Engineer: The target is an HTH araC/xylS-type domain-containing protein from Blastocatellia bacterium AA13: MDHRIQRAVQFIEANYSKNISLHDLTKCANLSESHFLYLFKLEMKLSPAKYLKRSRIQKAAELLRSNEPVSIKEAMMSVGITDKSNFTRSFKAVFGVSPREYRAGIKEDQ

The starting nanobody, numbered sequentially, is: QVQLVESGGGLVQVGGSLRLSCVVSGSILGFNLLGWYRQAPGKRREMVADIGESGNPLYAGSVKGRFTISRDNAKKTSYLQMNNVKPEDTGVYYCRLISASNYWGQGTQVTVSS

Predicted structure:
Amino acid sequence: MDHRIQRAVQFIEANYSKNISLHDLTKCANLSESHFLYLFKLEMKLSPAKYLKRSRIQKAAELLRSNEPVSIKEAMMSVGITDKSNFTRSFKAVFGVSPREYRAGIKEDQ
Amino acid sequence: QVQLVESGGGLVQVGGSLRLSCVVSGSILGFNLLGWYRQAPGKRREMVADIGESGNPLYAGSVKGRFTISRDNAKKTSYLQMNNVKPEDTGVYYCRLISASNYWGQGTQVTVSS
Repeated sequence: MDHRIQRAVQFIEANYSKNISLHDLTKCANLSESHFLYLFKLEMKLSPAKYLKRSRIQKAAELLRSNEPVSIKEAMMSVGITDKSNFTRSFKAVFGVSPREYRAGIKEDQ
Repeated sequence: QVQLVESGGGLVQVGGSLRLSCVVSGSILGFNLLGWYRQAPGKRREMVADIGESGNPLYAGSVKGRFTISRDNAKKTSYLQMNNVKPEDTGVYYCRLISASNYWGQGTQVTVSS
């Protein structure tokens, strides 16, 4: 992977819960906006915005599976997602089930 | 390029045990989950277990208390320990990596004999 795109990916992973602008990413990558968008999609197969959303969804799933899981609303807000309909739709796209269905499977036996 | 290779499938007696392994080759970028899914003949593929990088597992209700998922991040490997197996556990077991993309292994057959 191009190391400039790797830096942008690492920035997203460190800051996924915050607002991230395209300028934040292009500054991190030291690329123009058009070159950054092209190269990011070439390398990652997703736009930066879609990759950020996917990262947030994966992190929310991790919160829902913790030993003391937070509510679905708390998980959503903690990862920077404020629209519940968008969260549910995006979560189903990644995991094939709703956030509520996903959490229902995380109970420990005993 | 990312590839997933399952091993450890085979024939096991009811009440017996079997350990499945999945090795990921290639680079894993971003947050990721390793999982095991299964498909019995004539049925849809279903999730069995998954596990995040921090080691917190999730299990399907049908396998809780009998199966244990674990992962070794240094070896890029996930394990599914199947204990007290039942006839309904028969099927093809697929390893899954959820990262920037979804990746699947080719599957390994588990057959539970009565």

Analyst: Every structure and outcome here is a computed prediction, not a measurement.

Engineer: The first design swaps N to S at position 32, L to Y at 33 and S to T at 99. What happens?

Analyst: It is strongly disfavored by the calculation. Originally, binder N32 grazes target Q58, L33 rests against target F95, and the S99 backbone hydrogen-bonds to target R54. The variant has no reliable placement, so its contacts are unknown.

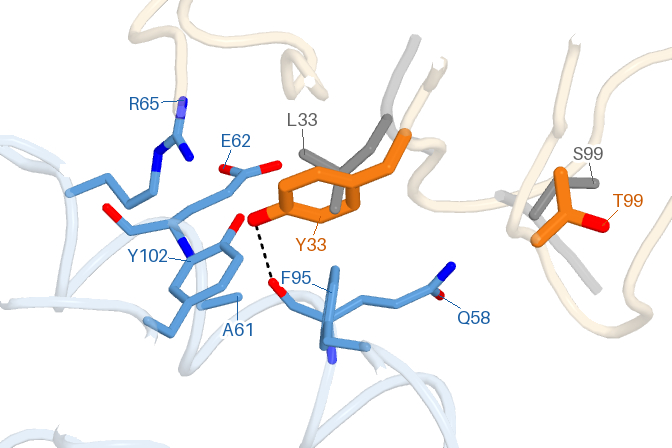
L to Y at 33 and S to T at 99 (old side chains gray, new orange), with target residues including Q58 and F95 in blue. The close-ups each come from a single predicted structure, whose polar contacts are dashed; the text goes by what most predictions agree on, which may be fewer bonds.

Engineer: What about L to F at position 29 and D to E at 50?

Analyst: Binding is predicted to weaken, with an uncertain pose. Binder D50 makes a salt bridge with target R65 and a hydrogen bond to Y102. Longer glutamate may misalign both, though L29, against target M1, changes too.

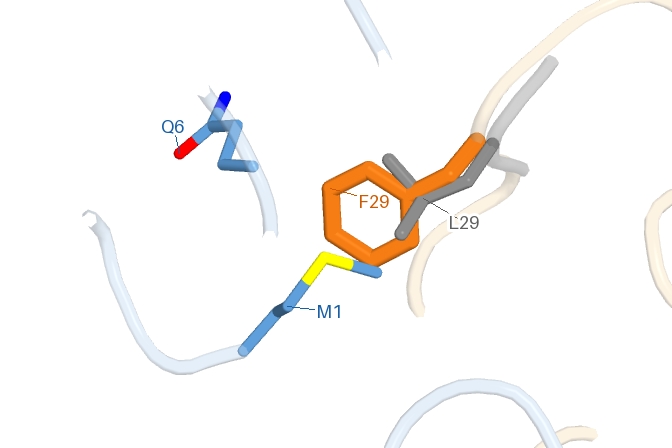
L to F at 29, with target M1 and Q6.

Engineer: And G to E at position 52, L to D at 58 and A to W at 100?

Analyst: These are expected to hurt badly, and no convincing pose emerges. Binder G52 lies near target R65, L58 against Y102, G105 and I106, and A100 against Y51 and R54. Tryptophan may be too bulky there.

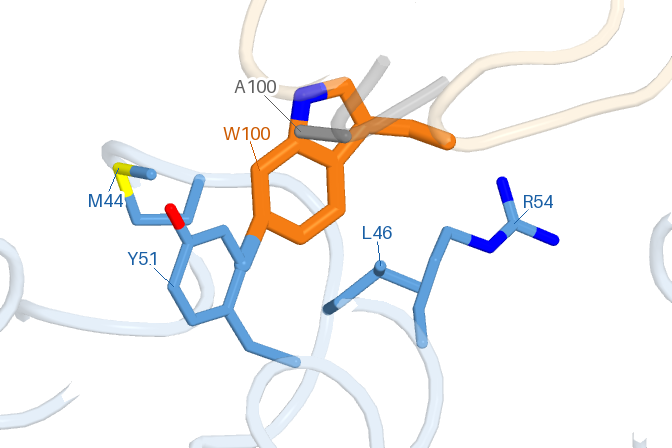
A to W at 100, with target M44, Y51 and R54.

Engineer: How about G to D at position 30, S to Y at 54 and S to D at 101?

Analyst: The design is predicted to bind far more weakly and cannot be placed reliably. Binder G30 hydrogen-bonds through its backbone to target E13, so aspartate could bring like charges together. The swaps also alter S54, bonded to target E62, and S101, near target R54.

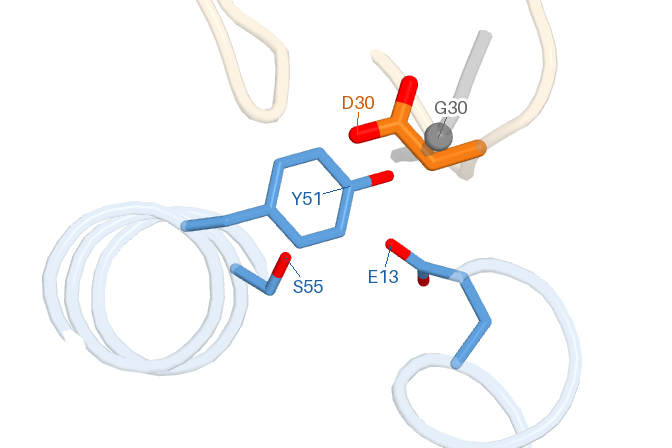
G to D at 30, with target E13, Y51 and S55.

Engineer: Suppose it is G to K at position 30, with S to E at 101?

Analyst: That is predicted to impair binding. Lysine near target E13 and glutamate near target R54 look complementary, yet the pose is unresolved, leaving no contacts to explain the loss.

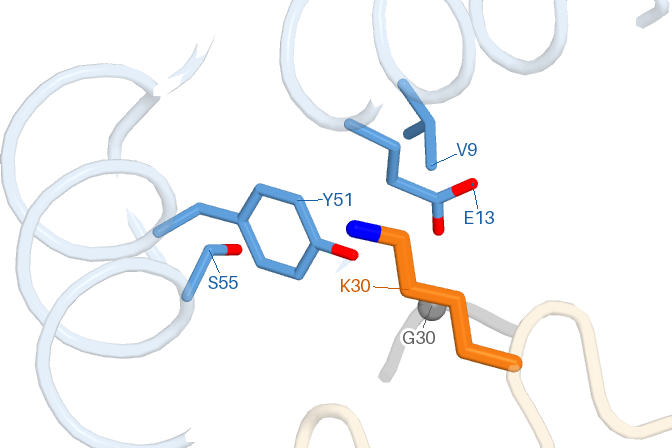
G to K at 30, overlaid on the parent's pose, with target E13 and Y51.

Engineer: What of G to S at position 52, N to R at 56 and L to G at 58?

Analyst: The calculation favors this design, which becomes the parent. In CDR2, S52 gains a hydrogen bond to target E62, and R56 trades asparagine's contacts with target R65 for a salt bridge to E62. G58 gives up leucine's packing but bonds to R65 through its backbone. Donors and positive charge plausibly suit the acidic E62, though no swap is isolated.

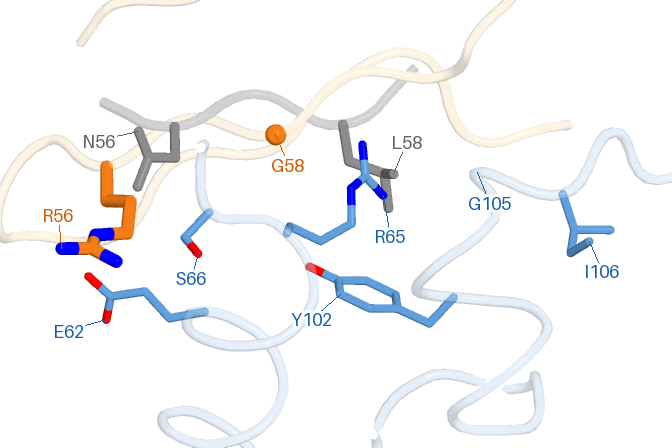
N to R at 56 and L to G at 58, with target E62, R65 and Y102.

Engineer: From there, L to Y at position 29 and R to Y at 56?

Analyst: Weaker binding is predicted. Binder position 29 moves from target M44 to M1. Y56 still touches target E62, but being neutral it loses the salt bridge, which may be the cost.

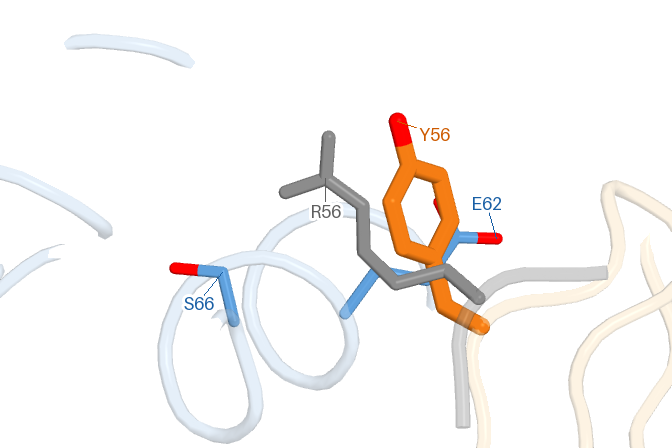
R to Y at 56, with target E62 and S66.

Engineer: And G to F at position 30, L to F at 33 and A to G at 100?

Analyst: The set is predicted to be deleterious. Binder F30 reaches target M1 and V9, F33 adds target Q58 and A61 to its F95 contact, and G100 keeps the backbone bond to target R54. Binder N102 loses its bond to target V94, but the contacts offer no clear explanation.

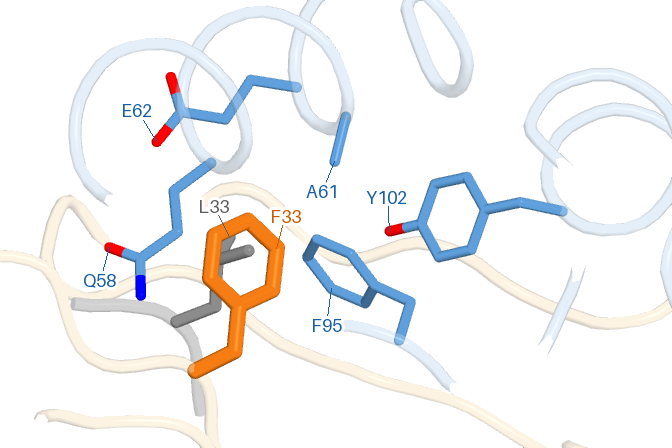
L to F at 33, with target Q58, A61 and F95.

Engineer: What about G to S at position 30, F to L at 31 and S to G at 101?

Analyst: These are expected to hurt, and the pose becomes uncertain. The parent's F31 lies against target E13, Y16, S55 and K59, while G30 and S101 make only marginal contact. Which swap matters is unclear.

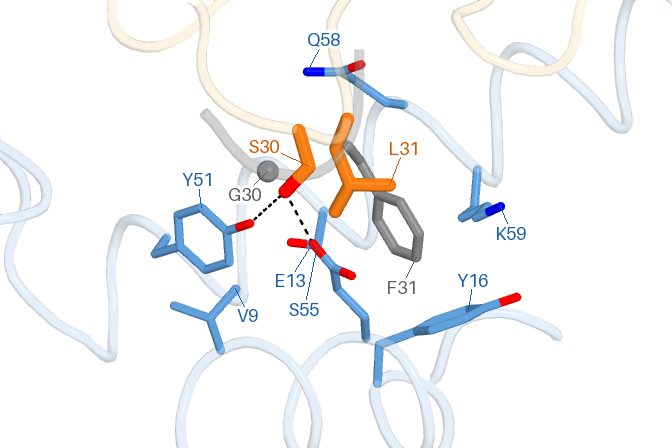
F to L at 31 and G to S at 30, with target E13, Y16 and K59.

Engineer: How do L to R at position 29, G to K at 30 and Y to R at 59 fare?

Analyst: They are heavily disfavored by the calculation, with no dependable pose. Binder L29 touches target M44, and the Y59 backbone bonds to target R65. Adding positive charge beside that arginine, or replacing a hydrophobic contact with charge, could be costly.

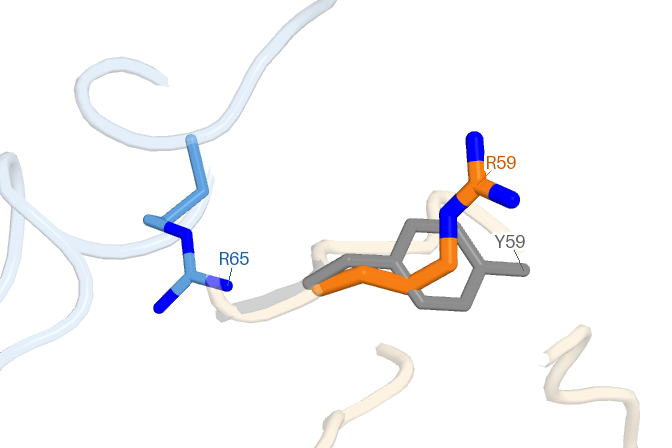
Y to R at 59, overlaid on the parent's pose, with target R65.

Engineer: And S to T at position 54 with S to L at 99?

Analyst: The pair is predicted to impair binding. Binder T54 loses serine's hydrogen bond to target E62, while L99 keeps the backbone bond to target R54. Binder F31 and I98 also lose contacts with target Q58, so the cause may be spread out.

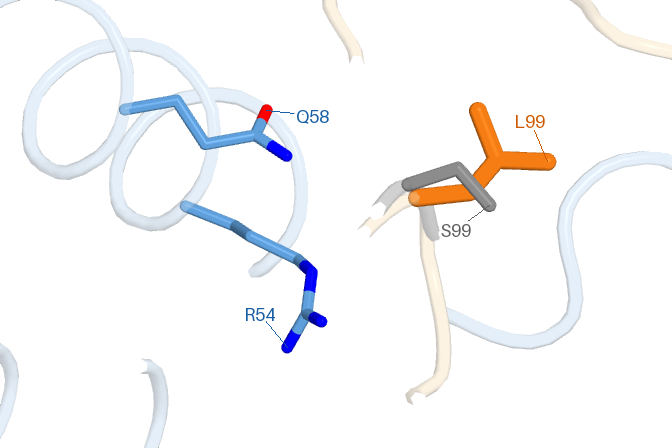
S to L at 99, with target R54 and Q58.

Engineer: What about G to M at position 30, S to K at 54 and I to Q at 98?

Analyst: Much weaker binding is predicted, without a trustworthy pose. Binder I98 sits against target Q58 and F95, where polar glutamine may fit poorly. G30 near target E13 and S54 at E62 also gain long side chains.

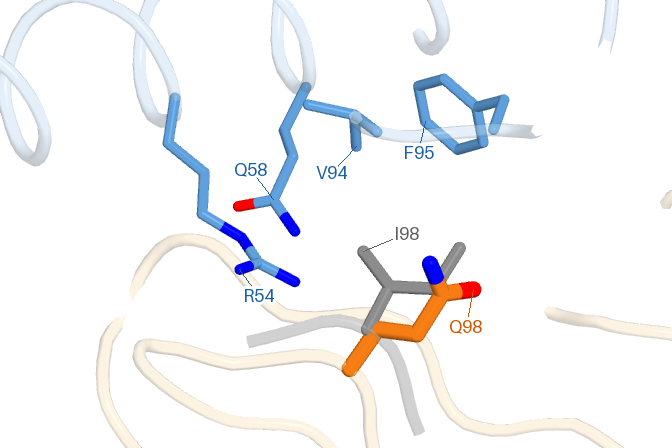
I to Q at 98, with target Q58, V94 and F95.

Engineer: And R to Y at position 96 with I to L at 98?

Analyst: This design is disfavored by the calculation. Binder L98 keeps isoleucine's contacts and adds target V94. Y96 loses arginine's faint contact with target V94 and F95, and binder N102 loses its bond to V94. Those losses may outweigh the extra packing.

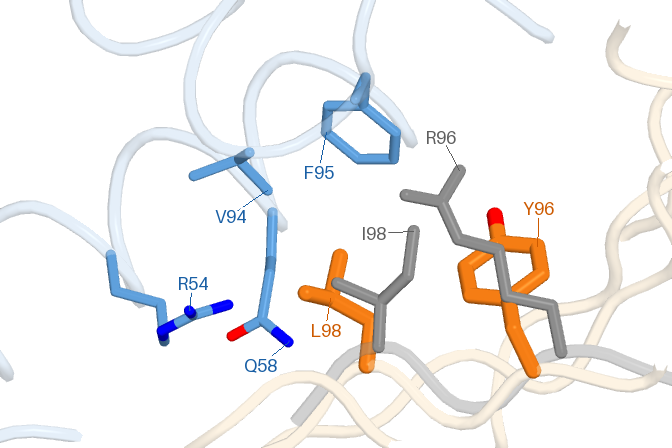
I to L at 98 and R to Y at 96, with target Q58, V94 and F95.

Engineer: How about S to Q at position 99 and A to G at 100?

Analyst: They are predicted to improve binding, giving a new parent. In CDR3, Q99 loses serine's backbone bond to target R54, but G100 now bonds to both R54 and Q58, perhaps through glycine's flexibility. Binder E53 also gains a salt bridge to target K59. G100 appeared in a disfavored design too, so context seems to matter.

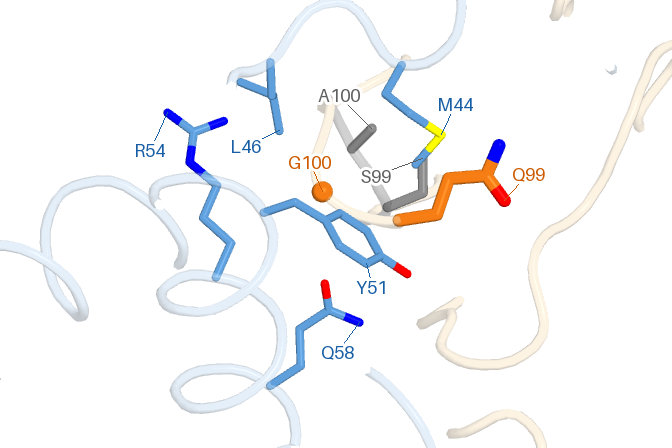
A to G at 100 and S to Q at 99, with target Y51, R54 and Q58.

Engineer: Then F to S at position 31, S to G at 54 and I to L at 98?

Analyst: The design is predicted to bind more tightly and becomes the parent. The pose shifts. In CDR1, S31 replaces phenylalanine's contacts with target E13 and Y16 with hydrogen bonds to Q58, K59 and E62. Binder G54 releases E62, and L98 nestles against target R54, Q58 and F95. Binder E53 loses its salt bridge but also an unfavorable approach to E62. A small hydroxyl plausibly suits this polar helix face, though the three swaps share the credit.

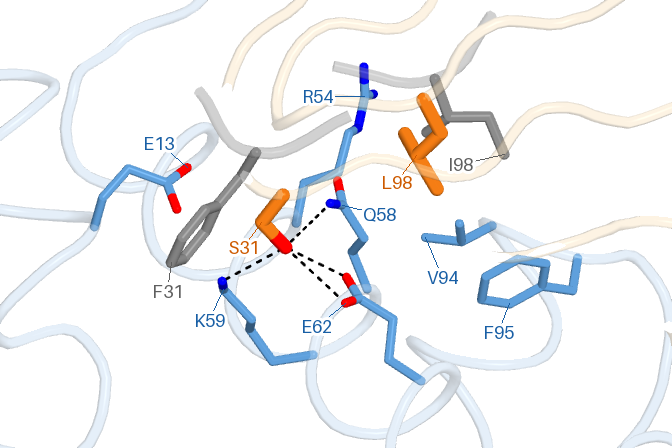
F to S at 31 and I to L at 98, with target Q58, K59, E62 and F95.

Engineer: And L to S at position 98 with G to I at 100?

Analyst: They are predicted to be severely deleterious, and no firm pose remains. Serine would give up binder L98's hydrophobic contact with target F95, while branched isoleucine may disturb G100's backbone bond to target Q58.

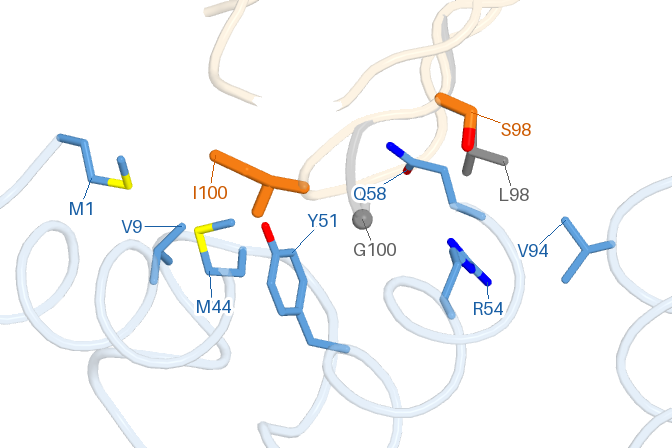
G to I at 100 and L to S at 98, overlaid on the parent's pose, with target R54 and Q58.

Engineer: Which design is best overall?

Analyst: The current parent, carrying S31, S52, G54, R56, G58, L98, Q99 and G100. It has a confidently modelled interface and is predicted to bind far more tightly than the start: QVQLVESGGGLVQVGGSLRLSCVVSGSILGSNLLGWYRQAPGKRREMVADISEGGRPGYAGSVKGRFTISRDNAKKTSYLQMNNVKPEDTGVYYCRLLQGSNYWGQGTQVTVSS

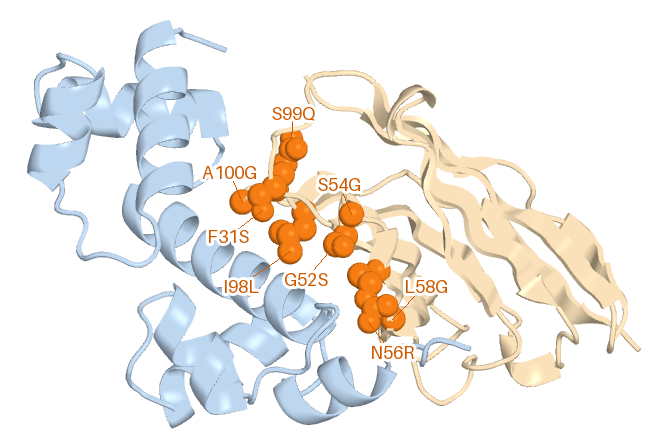
The final complex, target pale blue and binder pale orange, with side chains that differ from the start as orange spheres.

Engineer: So what does this target want from a binder?

Analyst: The predictions favor polar partners along its Q58, K59 and E62 helix face: a small hydroxyl at binder position 31, and backbone bonds to Q58 from 99 and a glycine at 100. Aliphatic side chains at binder 33 and 98 cover target F95. Binder D50 pairs with target R65 and Y102, and R56 ends up paired with target D109. Binder R96 bonds to the backbone of target V94, and Y59 and K64 to the backbone around target G105.

The predictions disfavor designs that replace binder G30, add bulk at 100, put polar residues at 98 or aromatics at 33, or alter D50, R56 or R96. Since swaps always come in groups, these are inferred preferences.